# Shaping a nanobody against Hcp

The target is Hcp, the type VI secretion system tube protein from a Betaproteobacteria bacterium, and the binder is a 120-residue nanobody.

Target sequence: MATDIFLKIDGMKGEATDVNHKDEVELLGWSWGVSEALISSGAGGIVGGTPKIGNFVVSKHLDKASPRLLEACLTAKHINEVVLTQRRAAGGKFSFLTITLKDVLISSLGDSDTGADPRPTENVAFVFSKVIYEYVPQKPSGQPDTPLLLRWDVKTNKKFRGSIQ

Starting design: QVQLQESGGGLVQAGGSLRLSCAASGSSIRNLIVGWYRQAPGKQRELVAHSLISGATIYADSVKGRFTISRDNAKNTVYLQMNSLKPEDTAVYYCNAIALEEDTGDEQYWGQGTQVTVSS

Modelled complex:
Amino acid sequence: MATDIFLKIDGMKGEATDVNHKDEVELLGWSWGVSEALISSGAGGIVGGTPKIGNFVVSKHLDKASPRLLEACLTAKHINEVVLTQRRAAGGKFSFLTITLKDVLISSLGDSDTGADPRPTENVAFVFSKVIYEYVPQKPSGQPDTPLLLRWDVKTNKKFRGSIQ
Amino acid sequence: QVQLQESGGGLVQAGGSLRLSCAASGSSIRNLIVGWYRQAPGKQRELVAHSLISGATIYADSVKGRFTISRDNAKNTVYLQMNSLKPEDTAVYYCNAIALEEDTGDEQYWGQGTQVTVSS
Repeated sequence: MATDIFLKIDGMKGEATDVNHKDEVELLGWSWGVSEALISSGAGGIVGGTPKIGNFVVSKHLDKASPRLLEACLTAKHINEVVLTQRRAAGGKFSFLTITLKDVLISSLGDSDTGADPRPTENVAFVFSKVIYEYVPQKPSGQPDTPLLLRWDVKTNKKFRGSIQ
Repeated sequence: QVQLQESGGGLVQAGGSLRLSCAASGSSIRNLIVGWYRQAPGKQRELVAHSLISGATIYADSVKGRFTISRDNAKNTVYLQMNSLKPEDTAVYYCNAIALEEDTGDEQYWGQGTQVTVSS
């Protein structure tokens, strides 16, 4: 199933022309993961350790954001917010996944060209202090269902609620 | 605890417009998924719209293009602009918020509801 993937990066413009994602960065794909170190106890059980939060990695074509991303990586520039939005590409579409990264640095950027695609590809890895993960299920009717939410603070390894003010 | 108070309902002729407001207290809406649901007599409560924390908006197909959800974080208020109203939009409209709680996971909070009646 085809999907549209957009990345909004504070302070940087991409080349997207979508009416709802104008000037965002179009992605080819993304990858992110977490893991939990599980420990066998002396009593024979398994208990959880400390979670390890992976870097958020995106794949994109070279575009007008690329020099800004390169500069940000070289200078360790702080980026307030990066937002990934993913939606179905056709009919009745809505954004089923939104991932917001807070207090972001670029940990790596790599450009390559294999000659098989008319544009070079670029992989960018982000590190962040907070993540907000929003998923919108689809009902059998095709309508959106109630959204689901996780907000995680990487520094404290806990959920966070935000300030009252 | 999040508290929600709707206002702005009323009687309107078909083709008209209304703007619903939902004042929130107890938490900043910046940190919440906010939305609107509606329930007509004898029917189940149904989704109208959500505004995600990211700013992305989600609409039921029946209202898409006619209704707009928005928020004003400074006033801690959620809005629903309803245009080109139809008699089938007649319902009690409920403000909704989804917050993450440390102990229980996601919590939903609801307002008391405001009646919208669209006459033909």

Numbering is sequential along each chain, with no antibody scheme applied. All structures and binding outcomes here are computed predictions, not measurements.

The starting design lies against the target's strands and neighboring loops. Binder I33, H50, L52, I53 and I98 cover a patch formed by target I132, E134, V136, P147 and L149. Binder N31, L100 and E101 meet the basic target residues R151, K159 and R161, while the framework reaches target K93, Q143, P144 and T146.

Each step makes replacements in the binder and is compared with the baseline, the best design so far.

## Step 1: R30T, N31D and L100D

Problem: R30 has no steady contact, N31 hydrogen-bonds to target R151, and L100 rests against target L149, L150, R151 and K159. What follows from R to T at position 30, N to D at position 31 and L to D at position 100?

Solution: The modelled interaction gets much stronger, and all three enter the baseline. D31 forms a salt bridge with target R151, and D100 forms one with K159 while hydrogen-bonding to R151's backbone. Acids plausibly suit this basic patch, though no single replacement can take the credit.

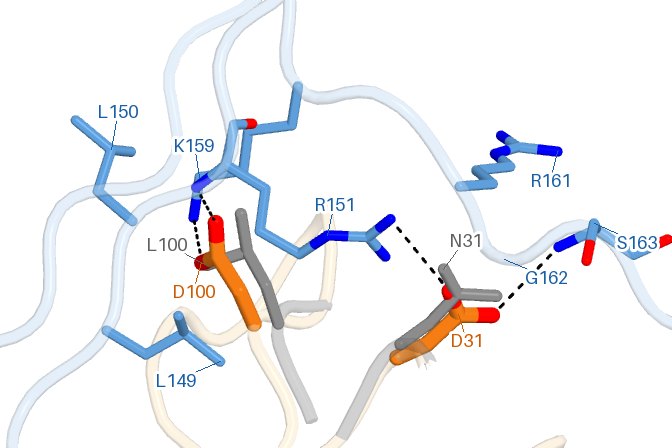
Binder L100D and N31D near target R151, K159 and R161, with old side chains gray, new ones orange and target residues blue. Throughout, dashed lines are the polar contacts of just the one model drawn; the text follows the consensus of the predictions, so the two can differ.

## Step 2: E102P

Problem: Binder E102 only grazes target K159 and R161. What does E to P at position 102 do?

Solution: The modelled interaction holds steady, so the baseline stays. Proline leans on target R161, apparently to little effect.

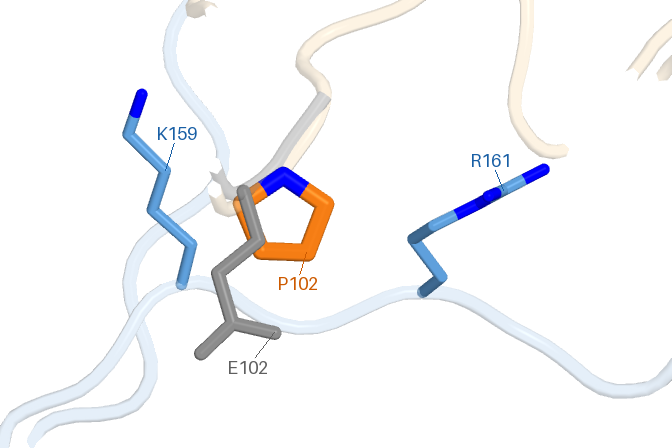
Binder E102P with target K159 and R161.

## Step 3: A99I

Problem: Binder A99 hardly reaches target L149. How does A to I at position 99 fare?

Solution: Modelled strength is about the same, and A99 remains. Isoleucine meets target R161, but lost packing against target I132 and E134 may offset that.

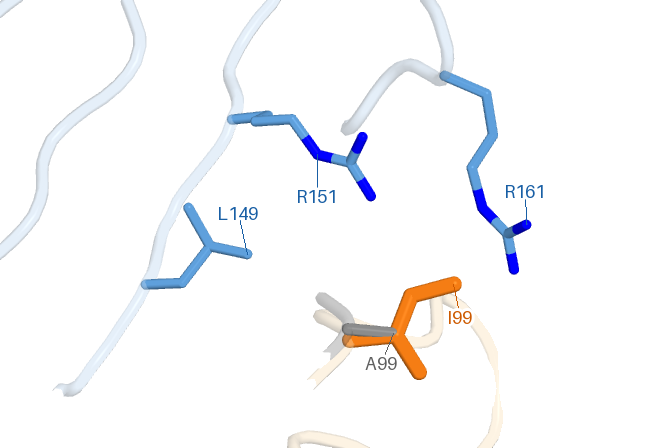
Binder A99I with target L149, R151 and R161.

## Step 4: I33E

Problem: Binder I33 sits against target E134, P147 and L149. What comes of I to E at position 33?

Solution: The modelled interaction gets far weaker, and I33 stays. Glutamate loses target P147 and lies close to target E134, where like charges probably repel.

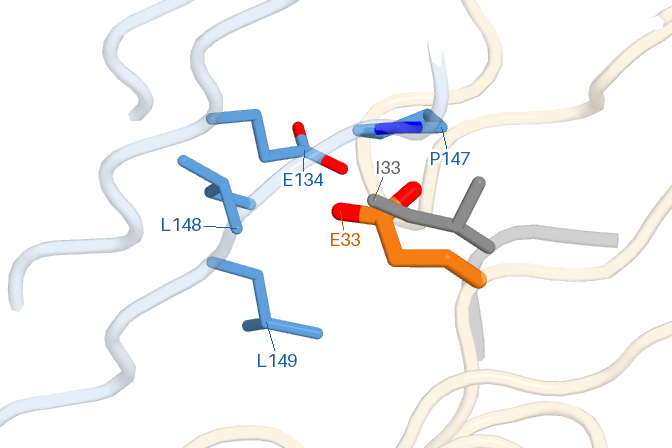
Binder I33E with target E134, P147 and L149.

## Step 5: D106E

Problem: Binder D106 touches target L148 and hydrogen-bonds to the backbone of L149. Does D to E at position 106 matter?

Solution: Little changes in the modelled interaction, and the baseline stands. The longer acid keeps target L148 but gives up the hydrogen bond, which seems dispensable here.

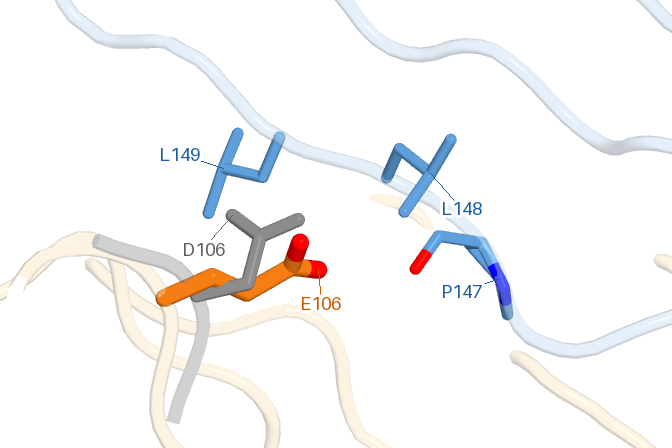
Binder D106E with target L148 and L149.

## Step 6: D100Y

Problem: Binder D100 contacts target L149 and L150, bonds to R151's backbone and pairs with K159. What happens with Y in place of D at position 100?

Solution: The modelled interaction weakens, so D100 is kept. Tyrosine lies against target R151 and K159 but loses both polar links and both leucine contacts. A small acid appears to fit better than a ring.

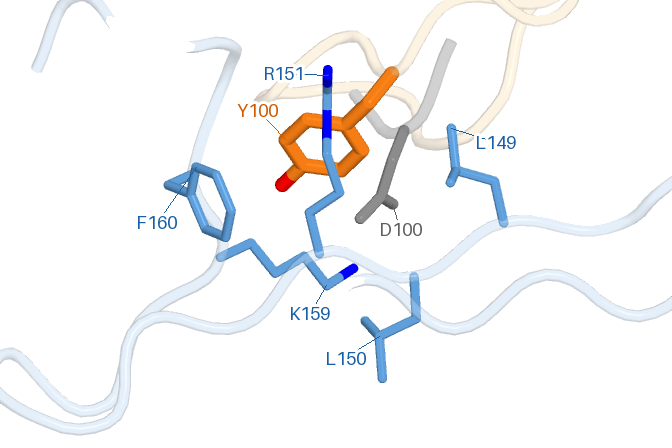
Binder D100Y with target L149, L150, R151 and K159.

## Step 7: T57L

Problem: Binder T57, in CDR2, makes no lasting target contact. What is the effect of T to L at position 57?

Solution: The modelled interaction gets stronger, and L57 joins the baseline. Leucine makes no steady contact either. Binder S54 gains a hydrogen bond to target T98, but the contacts offer no clear explanation.

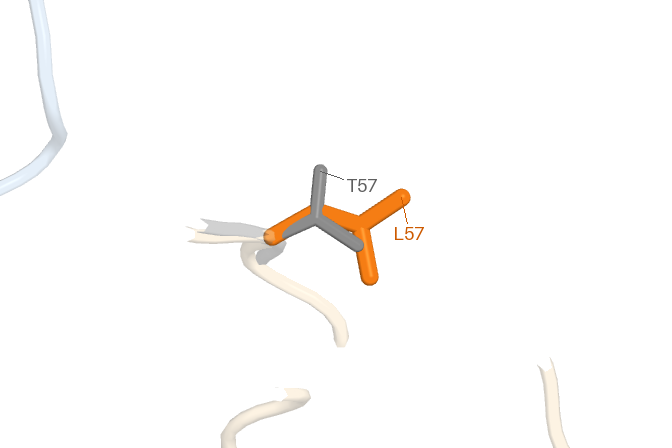
Binder T57L, with no target residue close enough to draw.

## Step 8: E102P

Problem: Binder E102 now brushes target K158 and K159. How does E to P at position 102 fare on this baseline?

Solution: Again the modelled interaction is essentially unchanged, and E102 stays. Proline only skims target K159, suggesting a peripheral position.

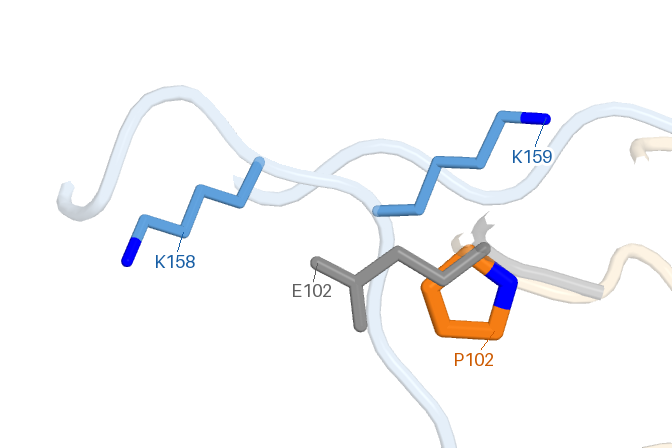
Binder E102P with target K158 and K159.

## Step 9: I53H

Problem: Binder I53 nestles against target I132, E134 and L149, and its backbone bonds to E134. What does I to H at position 53 bring?

Solution: A much weaker modelled interaction results, so I53 remains. Histidine gains a hydrogen bond to target R151 but loses L149. A polar ring probably fills this largely nonpolar spot poorly.

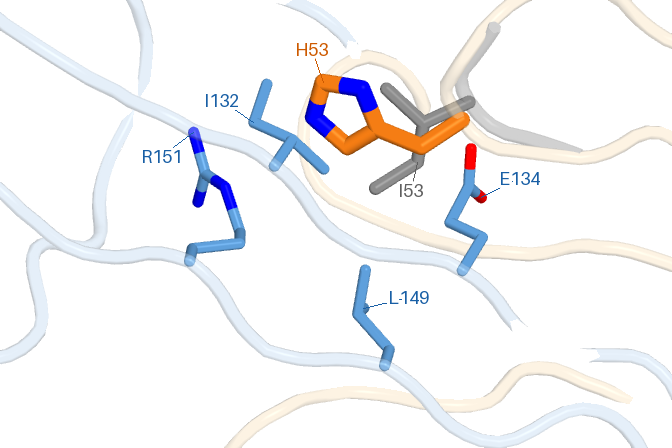
Binder I53H with target I132, E134, L149 and R151.

## Step 10: E107Q

Problem: Binder E107 has no stable contact with the target. What follows from E to Q at position 107?

Solution: The modelled interaction stays level, and the baseline holds. Glutamine also finds no partner, so this charge seems unimportant.

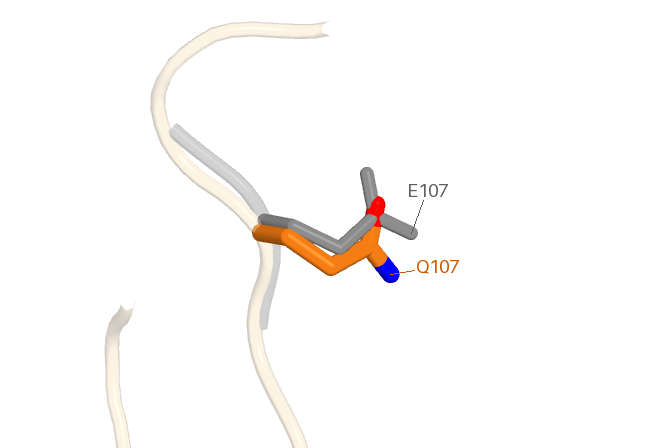
Binder E107Q, with no target residue within drawing range.

## Step 11: T30A, I98F and G105N

Problem: Binder I98 rests on target P147, while T30 and G105 graze target R151 and K159, respectively. What comes of T to A at position 30, I to F at position 98 and G to N at position 105?

Solution: Together they make the modelled interaction far weaker, and none is kept. F98 still meets target P147, but binder D31 loses packing on R151 and binder I33 leaves E134. The bulky ring may displace its neighbors, although the cause is not isolated.

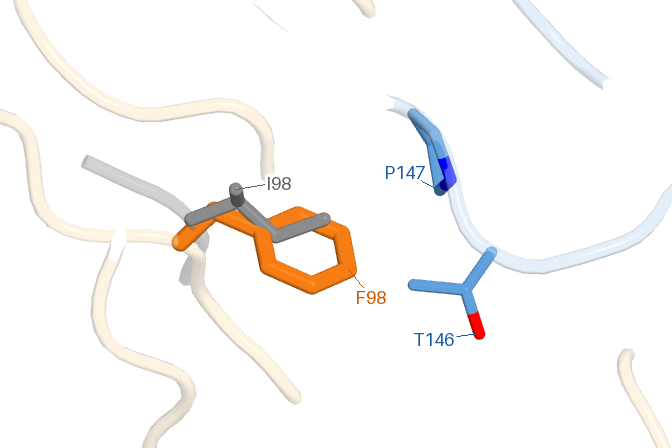
Binder I98F with target T146 and P147.

## Step 12: L52F, I53D and S54G

Problem: Binder L52 covers target E134, V136 and P147; I53 meets I132, E134 and L149; and S54 bonds to T98 and E134. How do L to F at position 52, I to D at position 53 and S to G at position 54 fare?

Solution: Modelled strength falls sharply, leaving the baseline in place. F52 keeps leucine's partners, while G54 makes only glancing contacts. D53 loses target L149, sits near the like charge of E134 and pairs with R151, which binder D31 no longer does. The acid is a likely but unproven culprit.

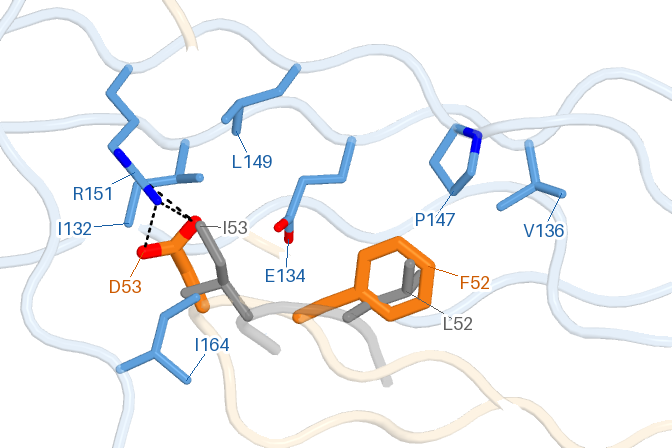
Binder I53D and L52F with target I132, E134, V136, P147 and R151.

## Step 13: S54G

Problem: Binder S54 bonds to target T98 and, through its backbone, to E134. What does S to G at position 54 do alone?

Solution: The modelled interaction is much as before, and S54 stays. Glycine keeps only the backbone bond. The link to target T98 thus looks optional, and step 12's loss more likely involves positions 52 or 53.

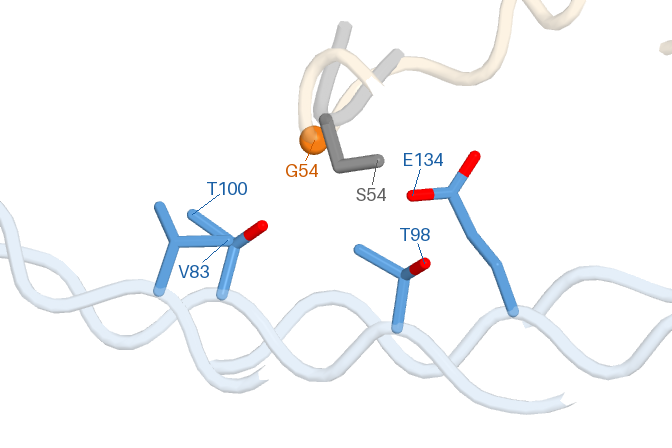
Binder S54G with target T98 and E134.

## Step 14: I98V

Problem: Binder I98 lies against target P147. What is the effect of I to V at position 98?

Solution: The modelled interaction gets weaker, so I98 is retained. Valine, one carbon smaller, scarcely reaches target T146, P147 and L149, probably leaving a gap.

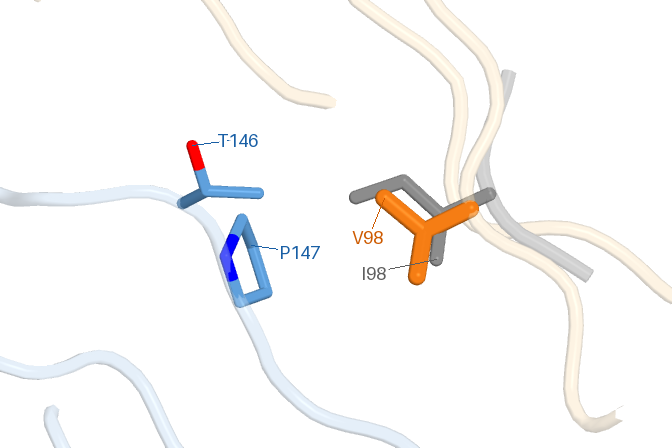
Binder I98V with target T146 and P147.

## Step 15: D31N

Problem: Binder D31 forms a salt bridge and a backbone hydrogen bond with target R151, and bonds to G162's backbone. Does D to N at position 31 matter?

Solution: Modelled strength barely moves, and D31 remains. Asparagine keeps only the backbone bond to target R151, while binder D100 switches its salt bridge from K159 to R151. That may compensate, and it suggests step 1's gain does not depend on D31 alone.

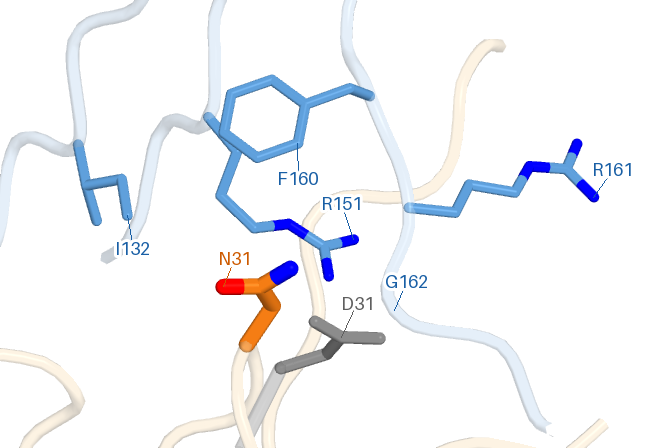
Binder D31N with target R151, R161 and G162.

## Step 16: D106N

Problem: Binder D106 touches target L148 and bonds to L149's backbone. What happens with D to N at position 106?

Solution: A stronger modelled interaction brings N106 into the baseline. Asparagine keeps the hydrogen bond and packs against target L149 instead of L148. A neutral amide plausibly suits these leucines better than either acid.

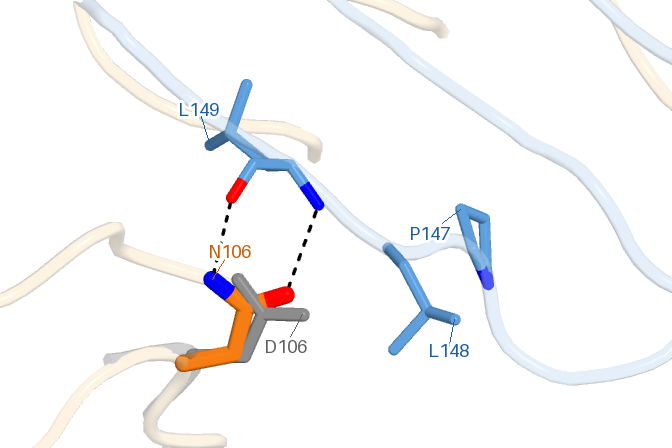
Binder D106N with target L148 and L149.

## Step 17: T30Y

Problem: Binder T30 just brushes target R151. What does T to Y at position 30 bring?

Solution: The modelled interaction is about equal, so T30 stays. Tyrosine hydrogen-bonds to target K102, an outlying contact that seems to add little.

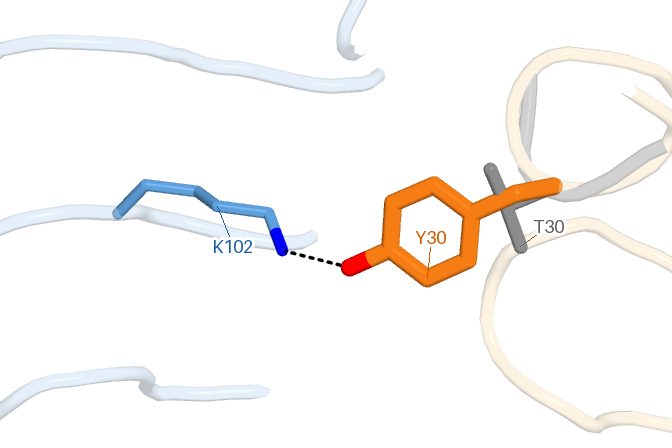
Binder T30Y with target K102.

## The final design

The best design comes from step 16 and carries T30, D31, L57, D100 and N106. Its interface is confidently predicted, and its modelled interaction is far stronger than the starting design's.

Final sequence: QVQLQESGGGLVQAGGSLRLSCAASGSSITDLIVGWYRQAPGKQRELVAHSLISGALIYADSVKGRFTISRDNAKNTVYLQMNSLKPEDTAVYYCNAIADEEDTGNEQYWGQGTQVTVSS

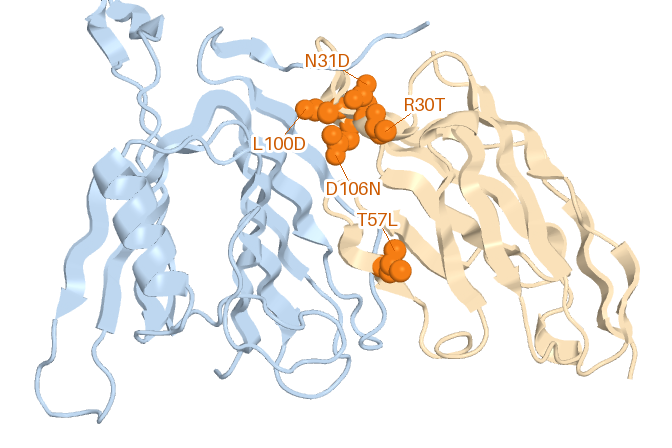
The final complex, with the target pale blue, the binder pale orange and side chains that differ from the start as orange spheres.

## What this target wants

The predictions favor aliphatic side chains over target I132, P147 and L149, with isoleucine at binder positions 33, 53 and 98. Binder H50, L52 and I58 extend this packing, and framework D61 and K64 add hydrogen bonds, though none of these is tested alone.

Toward target R151 and K159, the predictions favor a small acid at binder position 100, with either D or N at 31. Beside target L149's backbone, they prefer a neutral amide at binder position 106. Leucine at binder position 57 helps for unclear reasons, while 30, 54, 99, 102 and 107 tolerate the single replacements tried.

The predictions disfavor acids close to target E134, histidine at binder position 53, tyrosine at 100 and a smaller side chain at 98.